Interviewer: The target is a bacterial DUF1064 domain-containing protein: MVKREGVDRMLALGRLKTGEMNKTEAAYAERLRALQSAGEIQWHRFEGLKLRLADNTFYTPDFAVMAADGVMECHEVKGHWQDDARAKIKIAAAMYPFRFIAVKVRRKRDGGGWEVEEF

The starting nanobody, numbered sequentially along its chain, is: QVQLQESGGGLVQPGGSLRLSCAASGFISIIGVMSWVRQAPGEGREWVSSIDIGRGSTYYADSVKGRFTIARDNVKNTLYLLMDSLKSDDTAVYYCAKSNTDNPYDRDYKYWGQGTQVTVSS

The predicted pose of the binder on its target:
């Protein structure tokens, strides 16, 4: 069982940036900025957390998000759903006291916008 | 797992008011639409109102515009429906529902409450 001290220390480092956004991630970041301005979230950071799942096994969610109610959320932006991507999210959700979601852009012919899966 | 529970229904005279609440237990994501849907006896389900969680945009069926107000408390994760100028036609079981897309016209709801009865009768 992973101790909470490691999670708290990683939260303190939540401002670290490890890479550049692709177009879909940039679009989601724009939505997160709007949500923050509206008071729906307190804070967000692209790749703001690196979560240890096992020895030499890590998971960096695309966005770390502080919800309005003070709970940390991890948001993963996906172009398509693959079983192995879901496996890491499920493992992290079982190990960490954070909320985990994956978001996917919907095609315009399907009504557009974003689709969410909670873990 | 999200569970939705409505409250605030009851018996009210025509012209009266009620406020329905929908408490969410568990995680409600910040992407999606929360809605009120009603079902009168012997009728199919009728969409009443929606709120886009992130944008705050509100939508109403023509039959309730100007009389009903939908609102949401993002800290308490609670959805409200303030119903004014109630008519006998508003008698129904009212359900709270959530979709996991942010398309307010998508009626494919992932989570549903148990419903609360509203009865408008003299």
């Amino acid at each position: 069982m992973v101790k909470r001290e490691g999670v708290d220390r990683m939260l303190a480092l939540g401002r670290l940036k490890t890479g550049e956004m692709n177009k879909t991630e940039a679009a989601y970041a724009e939505r997160l900025r709007a949500l923050q301005s509206a008071g729906e979230i307190q804070w967000h950071r692209f790749e703001g957390l690196k979560l240890r799942l096992a020895d030499n096994t890590f998971y960096t969610p695309d966005f770390a998000v502080m919800a309005a109610d003070g709970v940390m959320e991890c948001h993963e932006v996906k172009g398509h759903w693959q079983d192995d991507a879901r496996a890491k999210i499920k493992i992290a959700a079982a190990m960490y006291p954070f909320r985990f979601i994956a978001v996917k852009v919907r095609r315009k012919r399907d009504g557009g916008g974003w689709e969410v899966e909670e873990f | 797992q999200v569970q939705l529970q409505e409250s605030g229904g009851g018996l009210v005279q025509p012209g009266g008011s009620l406020r329905l609440s929908c408490a969410a237990s568990g995680f409600i994501s910040i992407i999606g639409v929360m809605s009120w849907v009603r079902q009168a006896p012997g009728e199919g389900r009728e969409w009443v109102s929606s709120i886009d969680i992130g944008r705050g945009s509100t939508y109403y069926a023509d039959s309730v515009k100007g009389r009903f107000t939908i609102a949401r408390d993002n800290v308490k994760n609670t959805l409200y429906l303030l119903m004014d100028s109630l008519k006998s036609d508003d008698t129904a079981v009212y359900y709270c529902a959530k979709s996991n897309t942010d398309n307010p016209y998508d009626r494919d709801y992932k989570y549903w409450g148990q419903g609360t009865q509203v009865t408008v009768s003299s």

Designer: Every structure and binding outcome here comes from computation rather than measurement.

Interviewer: What does D102Q in the binder's CDR3 do?

Designer: It is predicted to impair binding. Gln102 keeps the backbone hydrogen bond to target Trp114, but the aspartate's salt bridge to target Arg31 disappears, as does the one from binder Asp52. Negative charge probably matters here.

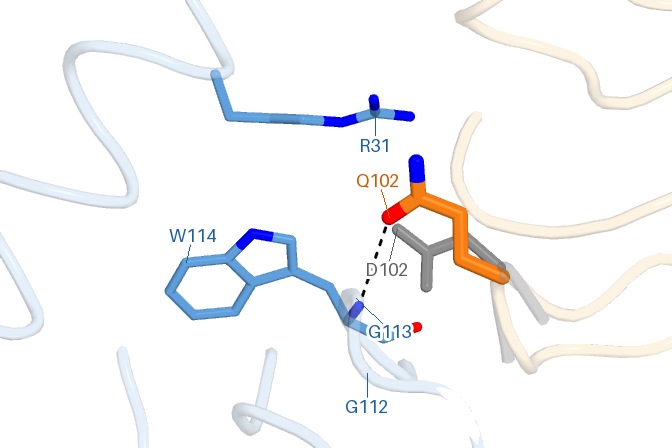
D102Q with target Arg31 and Trp114, showing the old side chain in gray, the new in orange and target residues in blue. Here and below, any dashes link polar atoms that lie close in one sampled model; some don't hold up in repeat predictions, and the text doesn't count them.

Interviewer: And Y111R, at the end of CDR3?

Designer: The prediction is neutral, so the starting design stays. Tyr111 lies against target Glu118 and hydrogen-bonds to it, whereas arginine finds no lasting partner. That contact seems dispensable.

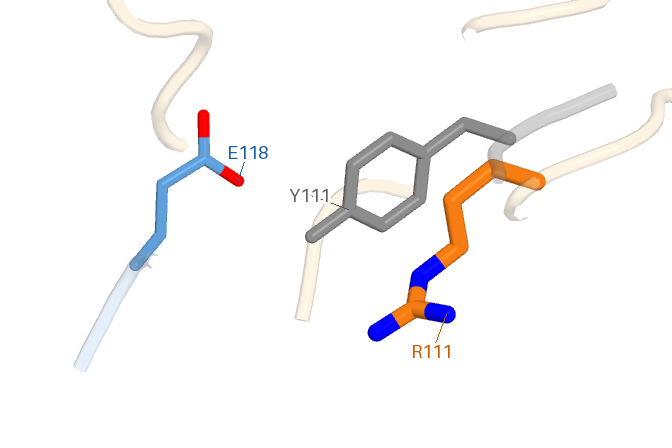
Y111R beside target Glu118.

Interviewer: How about G54Q in CDR2?

Designer: The modelled interaction gets weaker. Where glycine only grazes the target helix, glutamine hydrogen-bonds to its Arg31 and rests on Leu35. Binder Asp52 loses its salt bridge to Arg31, though these contacts don't clearly explain the decline.

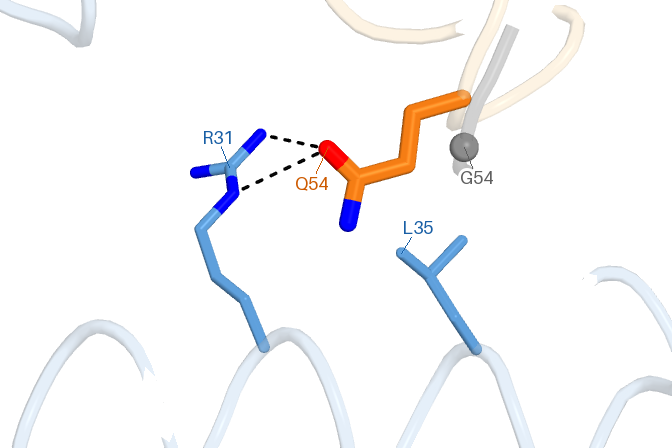
G54Q with target Arg31 and Leu35.

Interviewer: What happens with N100W in CDR3?

Designer: The calculation disfavors it. Tryptophan retains the backbone pairing with target Val116, but gives up asparagine's packing there and its hydrogen bond to target Glu118. The large ring may fit poorly along this strand.

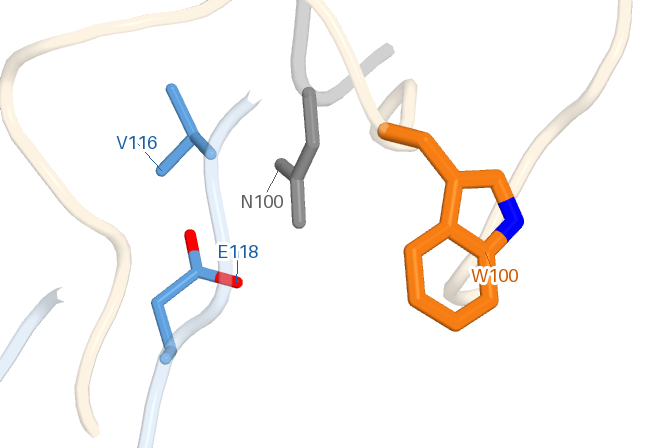
N100W with target Val116 and Glu118.

Interviewer: And S29H in CDR1?

Designer: It is predicted to be deleterious. Ser29 nestles against target Glu118 and hydrogen-bonds to it. Histidine may be too large, but the variant has no reliable pose to show that.

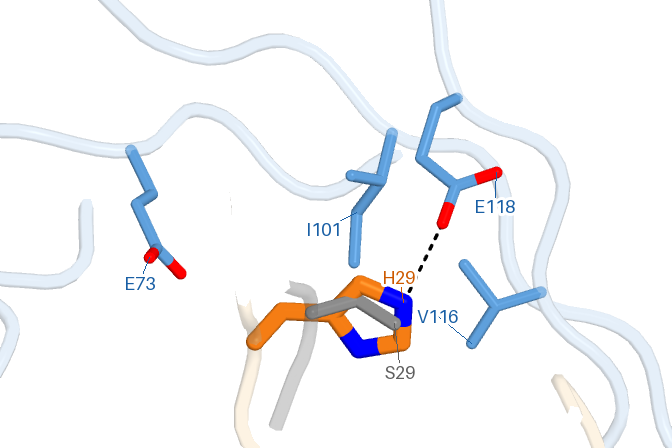
S29H with target Glu73, Ile101, Val116 and Glu118.

Interviewer: What about S29Y, D102N and N103F together?

Designer: Predicted binding is far weaker, and the pose is uncertain. The variant replaces the serine beside target Glu118, removes the charge facing target Arg31 and enlarges a CDR3 residue that skims a target loop. No single substitution can be blamed.

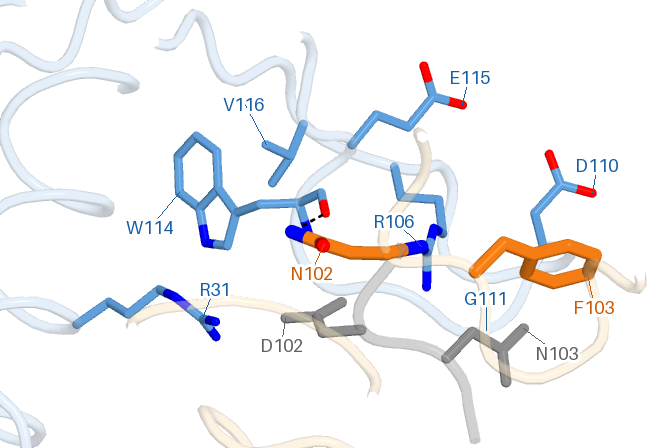
D102N and N103F with target Arg31, Arg106, Asp110 and Trp114.

Interviewer: How does D102E fare?

Designer: The modelled interaction gets much stronger, making this the running best. Glu102 keeps the salt bridge to target Arg31 and the backbone pairing with target Trp114, while binder Asp52 loses its bridge. Since similarly sized glutamine is disfavored, I infer that charge is needed and that the extra reach places it better.

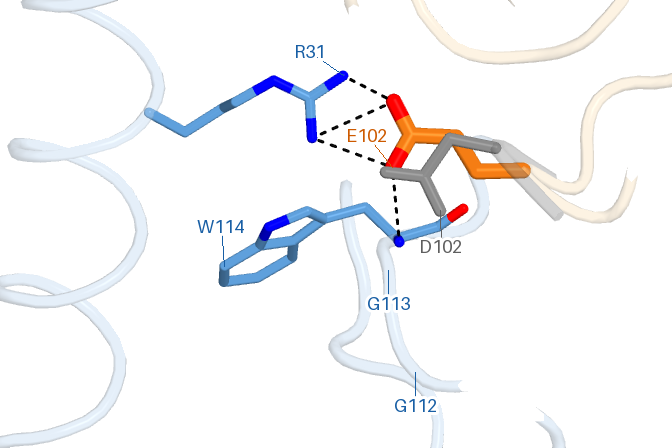
D102E with target Arg31, Gly113 and Trp114.

Interviewer: What if I30R, R55V and N100L are added together?

Designer: They are predicted to impair binding. In CDR1, Arg30 trades packing on target Leu35 for a salt bridge to Glu73, near the target's positive Arg99. Val55 has no stable contact, Leu100 lacks the hydrogen bond to target Glu118, and binder Arg72 loses its bridge to target Glu40. This variant can't separate those effects.

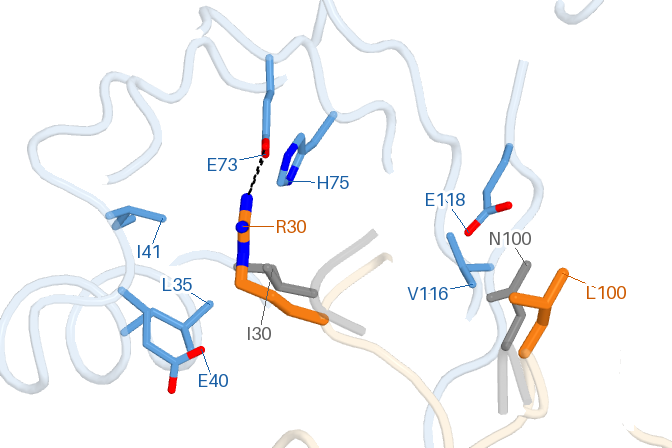
I30R and N100L with target Leu35, Glu40, Glu73, Val116 and Glu118.

Interviewer: And N103D in CDR3?

Designer: Predicted binding is about the same, so it isn't kept. Aspartate turns a glancing contact with target Arg106 into a salt bridge, perhaps too exposed to water to add much.

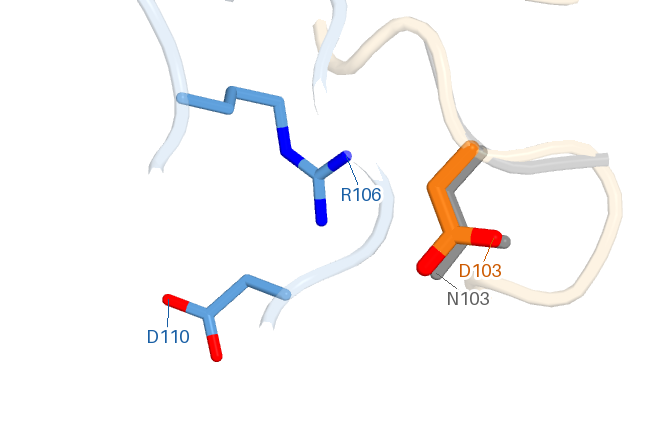
N103D with target Arg106 and Asp110.

Interviewer: What does R55V in CDR2 do alone?

Designer: It weakens the modelled interaction. Arg55 sits near target Arg31, so removing its charge might be expected to relieve repulsion. Valine hardly reaches that residue, and the contacts leave the loss unexplained.

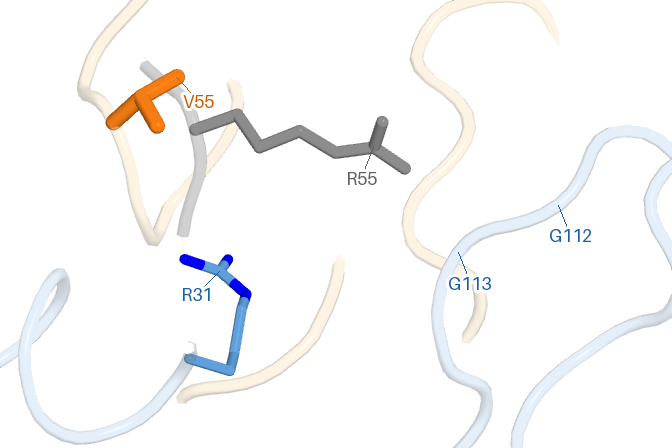
R55V with target Arg31, Gly112 and Gly113.

Interviewer: And N100L alone?

Designer: The calculation disfavors it. Leucine preserves the backbone pairing and packing with target Val116, but its side chain cannot hydrogen-bond to target Glu118. Binder Ser29 and Lys110 also each lose a polar contact to that glutamate, and the combined loss may be the cost.

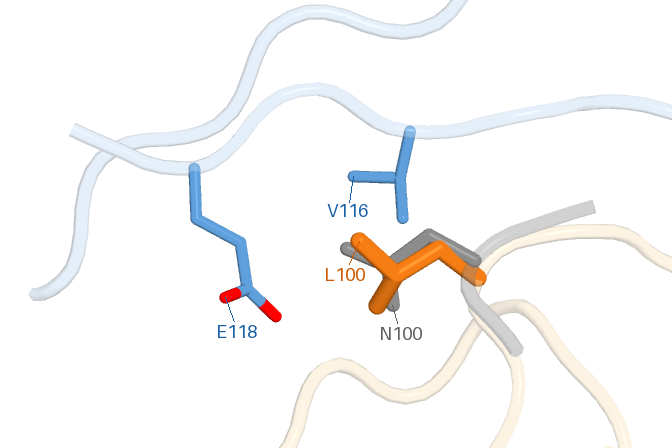
N100L with target Val116 and Glu118.

Interviewer: What about I30R alone?

Designer: It is predicted to improve binding and joins D102E in the running best. Instead of lying on target Leu35, the new side chain meets target Glu40 through packing, a salt bridge and a hydrogen bond to its backbone. These apparently outweigh the nearby positive charge of target Arg99.

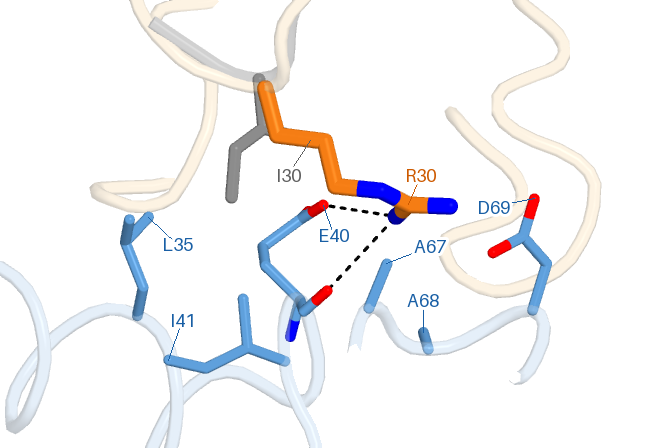
I30R with target Leu35, Glu40 and Asp69.

Interviewer: How does F27D in CDR1 turn out?

Designer: Predicted binding falls sharply. Phe27 lies across target Glu73, Arg99, Ile101 and Glu118, while aspartate only brushes Arg99 and Glu118. Despite its charged residues, this patch seems to suit a broad hydrophobic ring, which can pack against their carbon chains.

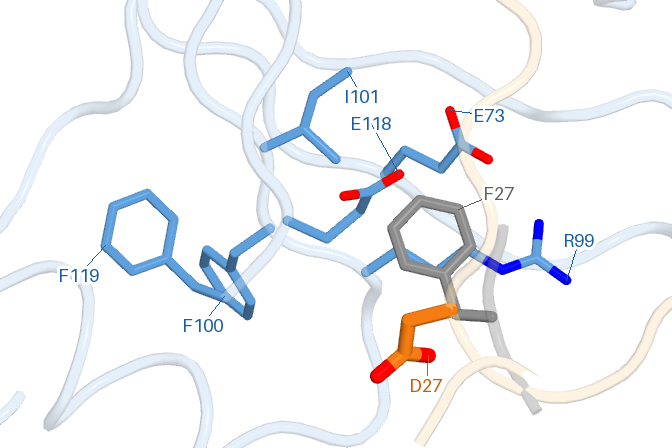
F27D with target Glu73, Arg99, Ile101 and Glu118.

Interviewer: What does N103D do on this running best?

Designer: Again it is predicted to be neutral and is left out. The salt bridge to target Arg106 replaces a faint contact, with no evident gain.

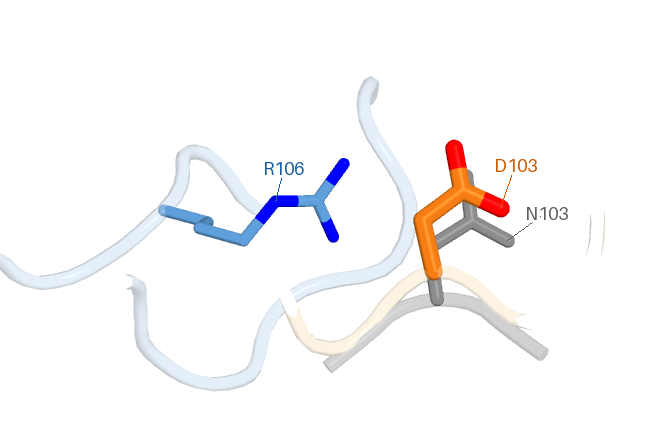
N103D beside target Arg106.

Interviewer: And I31Y, T101E and N103Q together?

Designer: The calculation strongly disfavors them. Beforehand, CDR1's Ile31 rests on target Tyr28 and Val116, while Thr101 leans on target Arg106 and Asn103 grazes it. Tyrosine might crowd the isoleucine's site, but with three substitutions and no dependable pose, that is a guess.

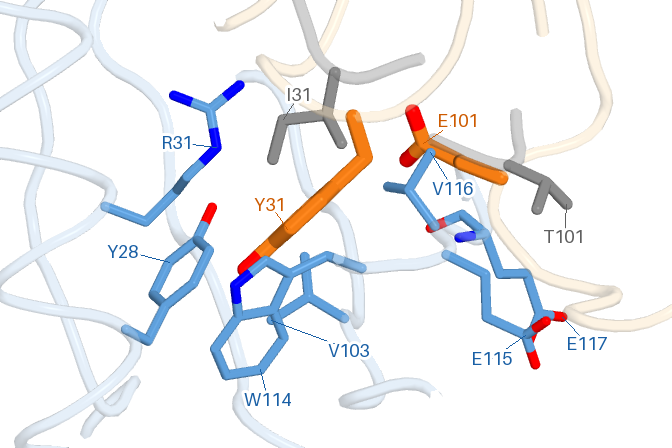
I31Y and T101E laid onto the earlier design's pose, with target Tyr28, Trp114, Glu115 and Val116.

Interviewer: What comes of D52I and I53P in CDR2, combined with N100L?

Designer: The modelled interaction gets stronger, and all three enter the running best. Ile52 just reaches target Arg31, replacing an aspartate that no longer has a steady partner. Pro53 keeps the backbone hydrogen bond to Arg31 and adds packing on target Glu40. Leu100 holds target Val116 but drops the bond to Glu118, and binder framework Val75 gains contact with target Ala68 and Asp69. N100L alone is disfavored on an earlier design, so the CDR2 pair may be responsible, but neither is isolated.

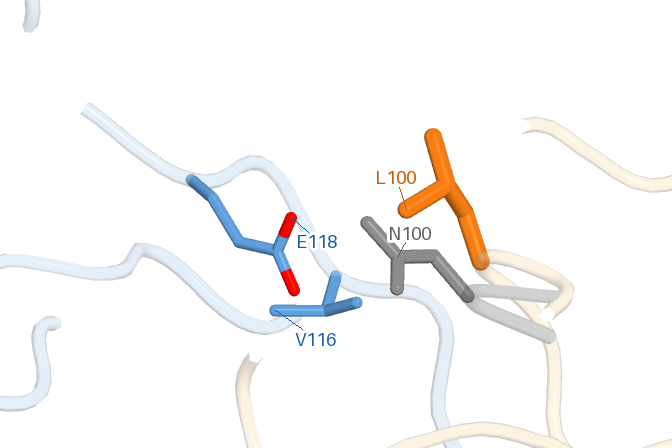
N100L with target Val116 and Glu118.

Interviewer: How about R30H?

Designer: It is predicted to be highly deleterious. Histidine still touches and hydrogen-bonds to target Glu40, but the salt bridge and the bond to its backbone are gone. Arginine's length and dependable positive charge seem to be what this site rewards.

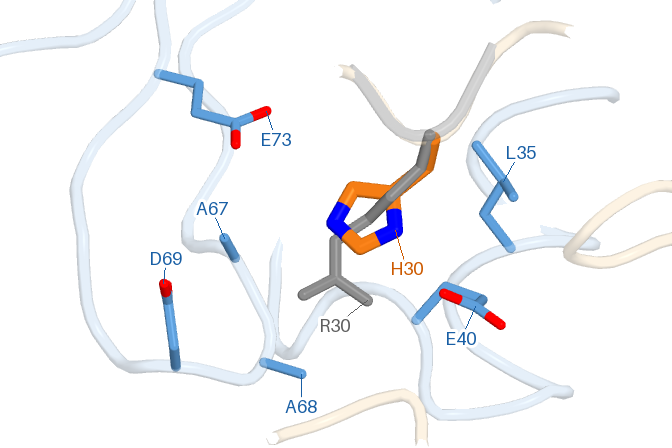
R30H with target Leu35, Glu40, Asp69 and Glu73.

Interviewer: And L100R?

Designer: Predicted binding hardly changes, so leucine stays. Arginine keeps the backbone pairing with target Val116 and shifts its packing to Glu115. At target Glu118, binder Phe27 and Lys110 gain contacts while Ser29 loses a hydrogen bond, changes that may balance out.

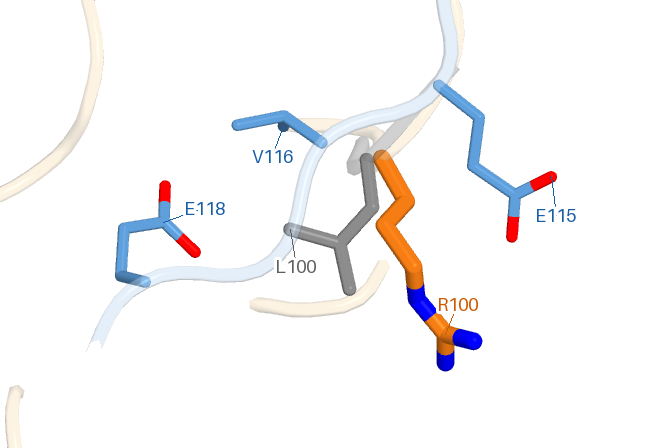
L100R with target Glu115, Val116 and Glu118.

Interviewer: Which design is best overall?

Designer: The one carrying I30R, D52I, I53P, N100L and D102E, which is predicted to bind far better than the start: QVQLQESGGGLVQPGGSLRLSCAASGFISRIGVMSWVRQAPGEGREWVSSIIPGRGSTYYADSVKGRFTIARDNVKNTLYLLMDSLKSDDTAVYYCAKSLTENPYDRDYKYWGQGTQVTVSS

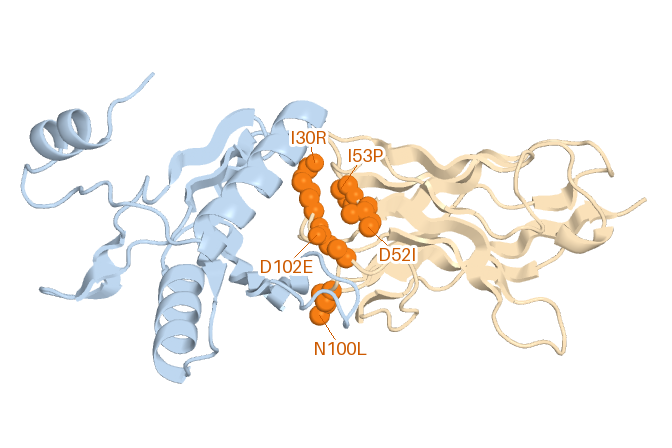
The final complex, with the target pale blue, the binder pale orange and side chains that differ from the start as orange spheres.

Interviewer: What does this target want from a binder?

Designer: The predictions favor two long, charged binder side chains: glutamate at 102 for target Arg31, and arginine at 30 for target Glu40. They also favor a hydrophobic ring at binder position 27, over target Ile101 and its neighbors. A small serine at 29 and an aliphatic isoleucine at 31 look worth keeping, though the evidence for 31 comes only from a combined variant.

CDR3 pairs its backbone with target Trp114 and Val116. The side chain at binder position 100 depends on context: asparagine is favored over tryptophan or leucine in earlier designs, while leucine and arginine do equally well in the final one. Ile52 and Pro53 are supported only as a group with Leu100.

The calculations disfavor removing the charge at binder position 102, histidine at 29 or 30, aspartate at 27, glutamine at 54 and valine at 55. An extra salt bridge from position 103 to target Arg106 brings no predicted benefit.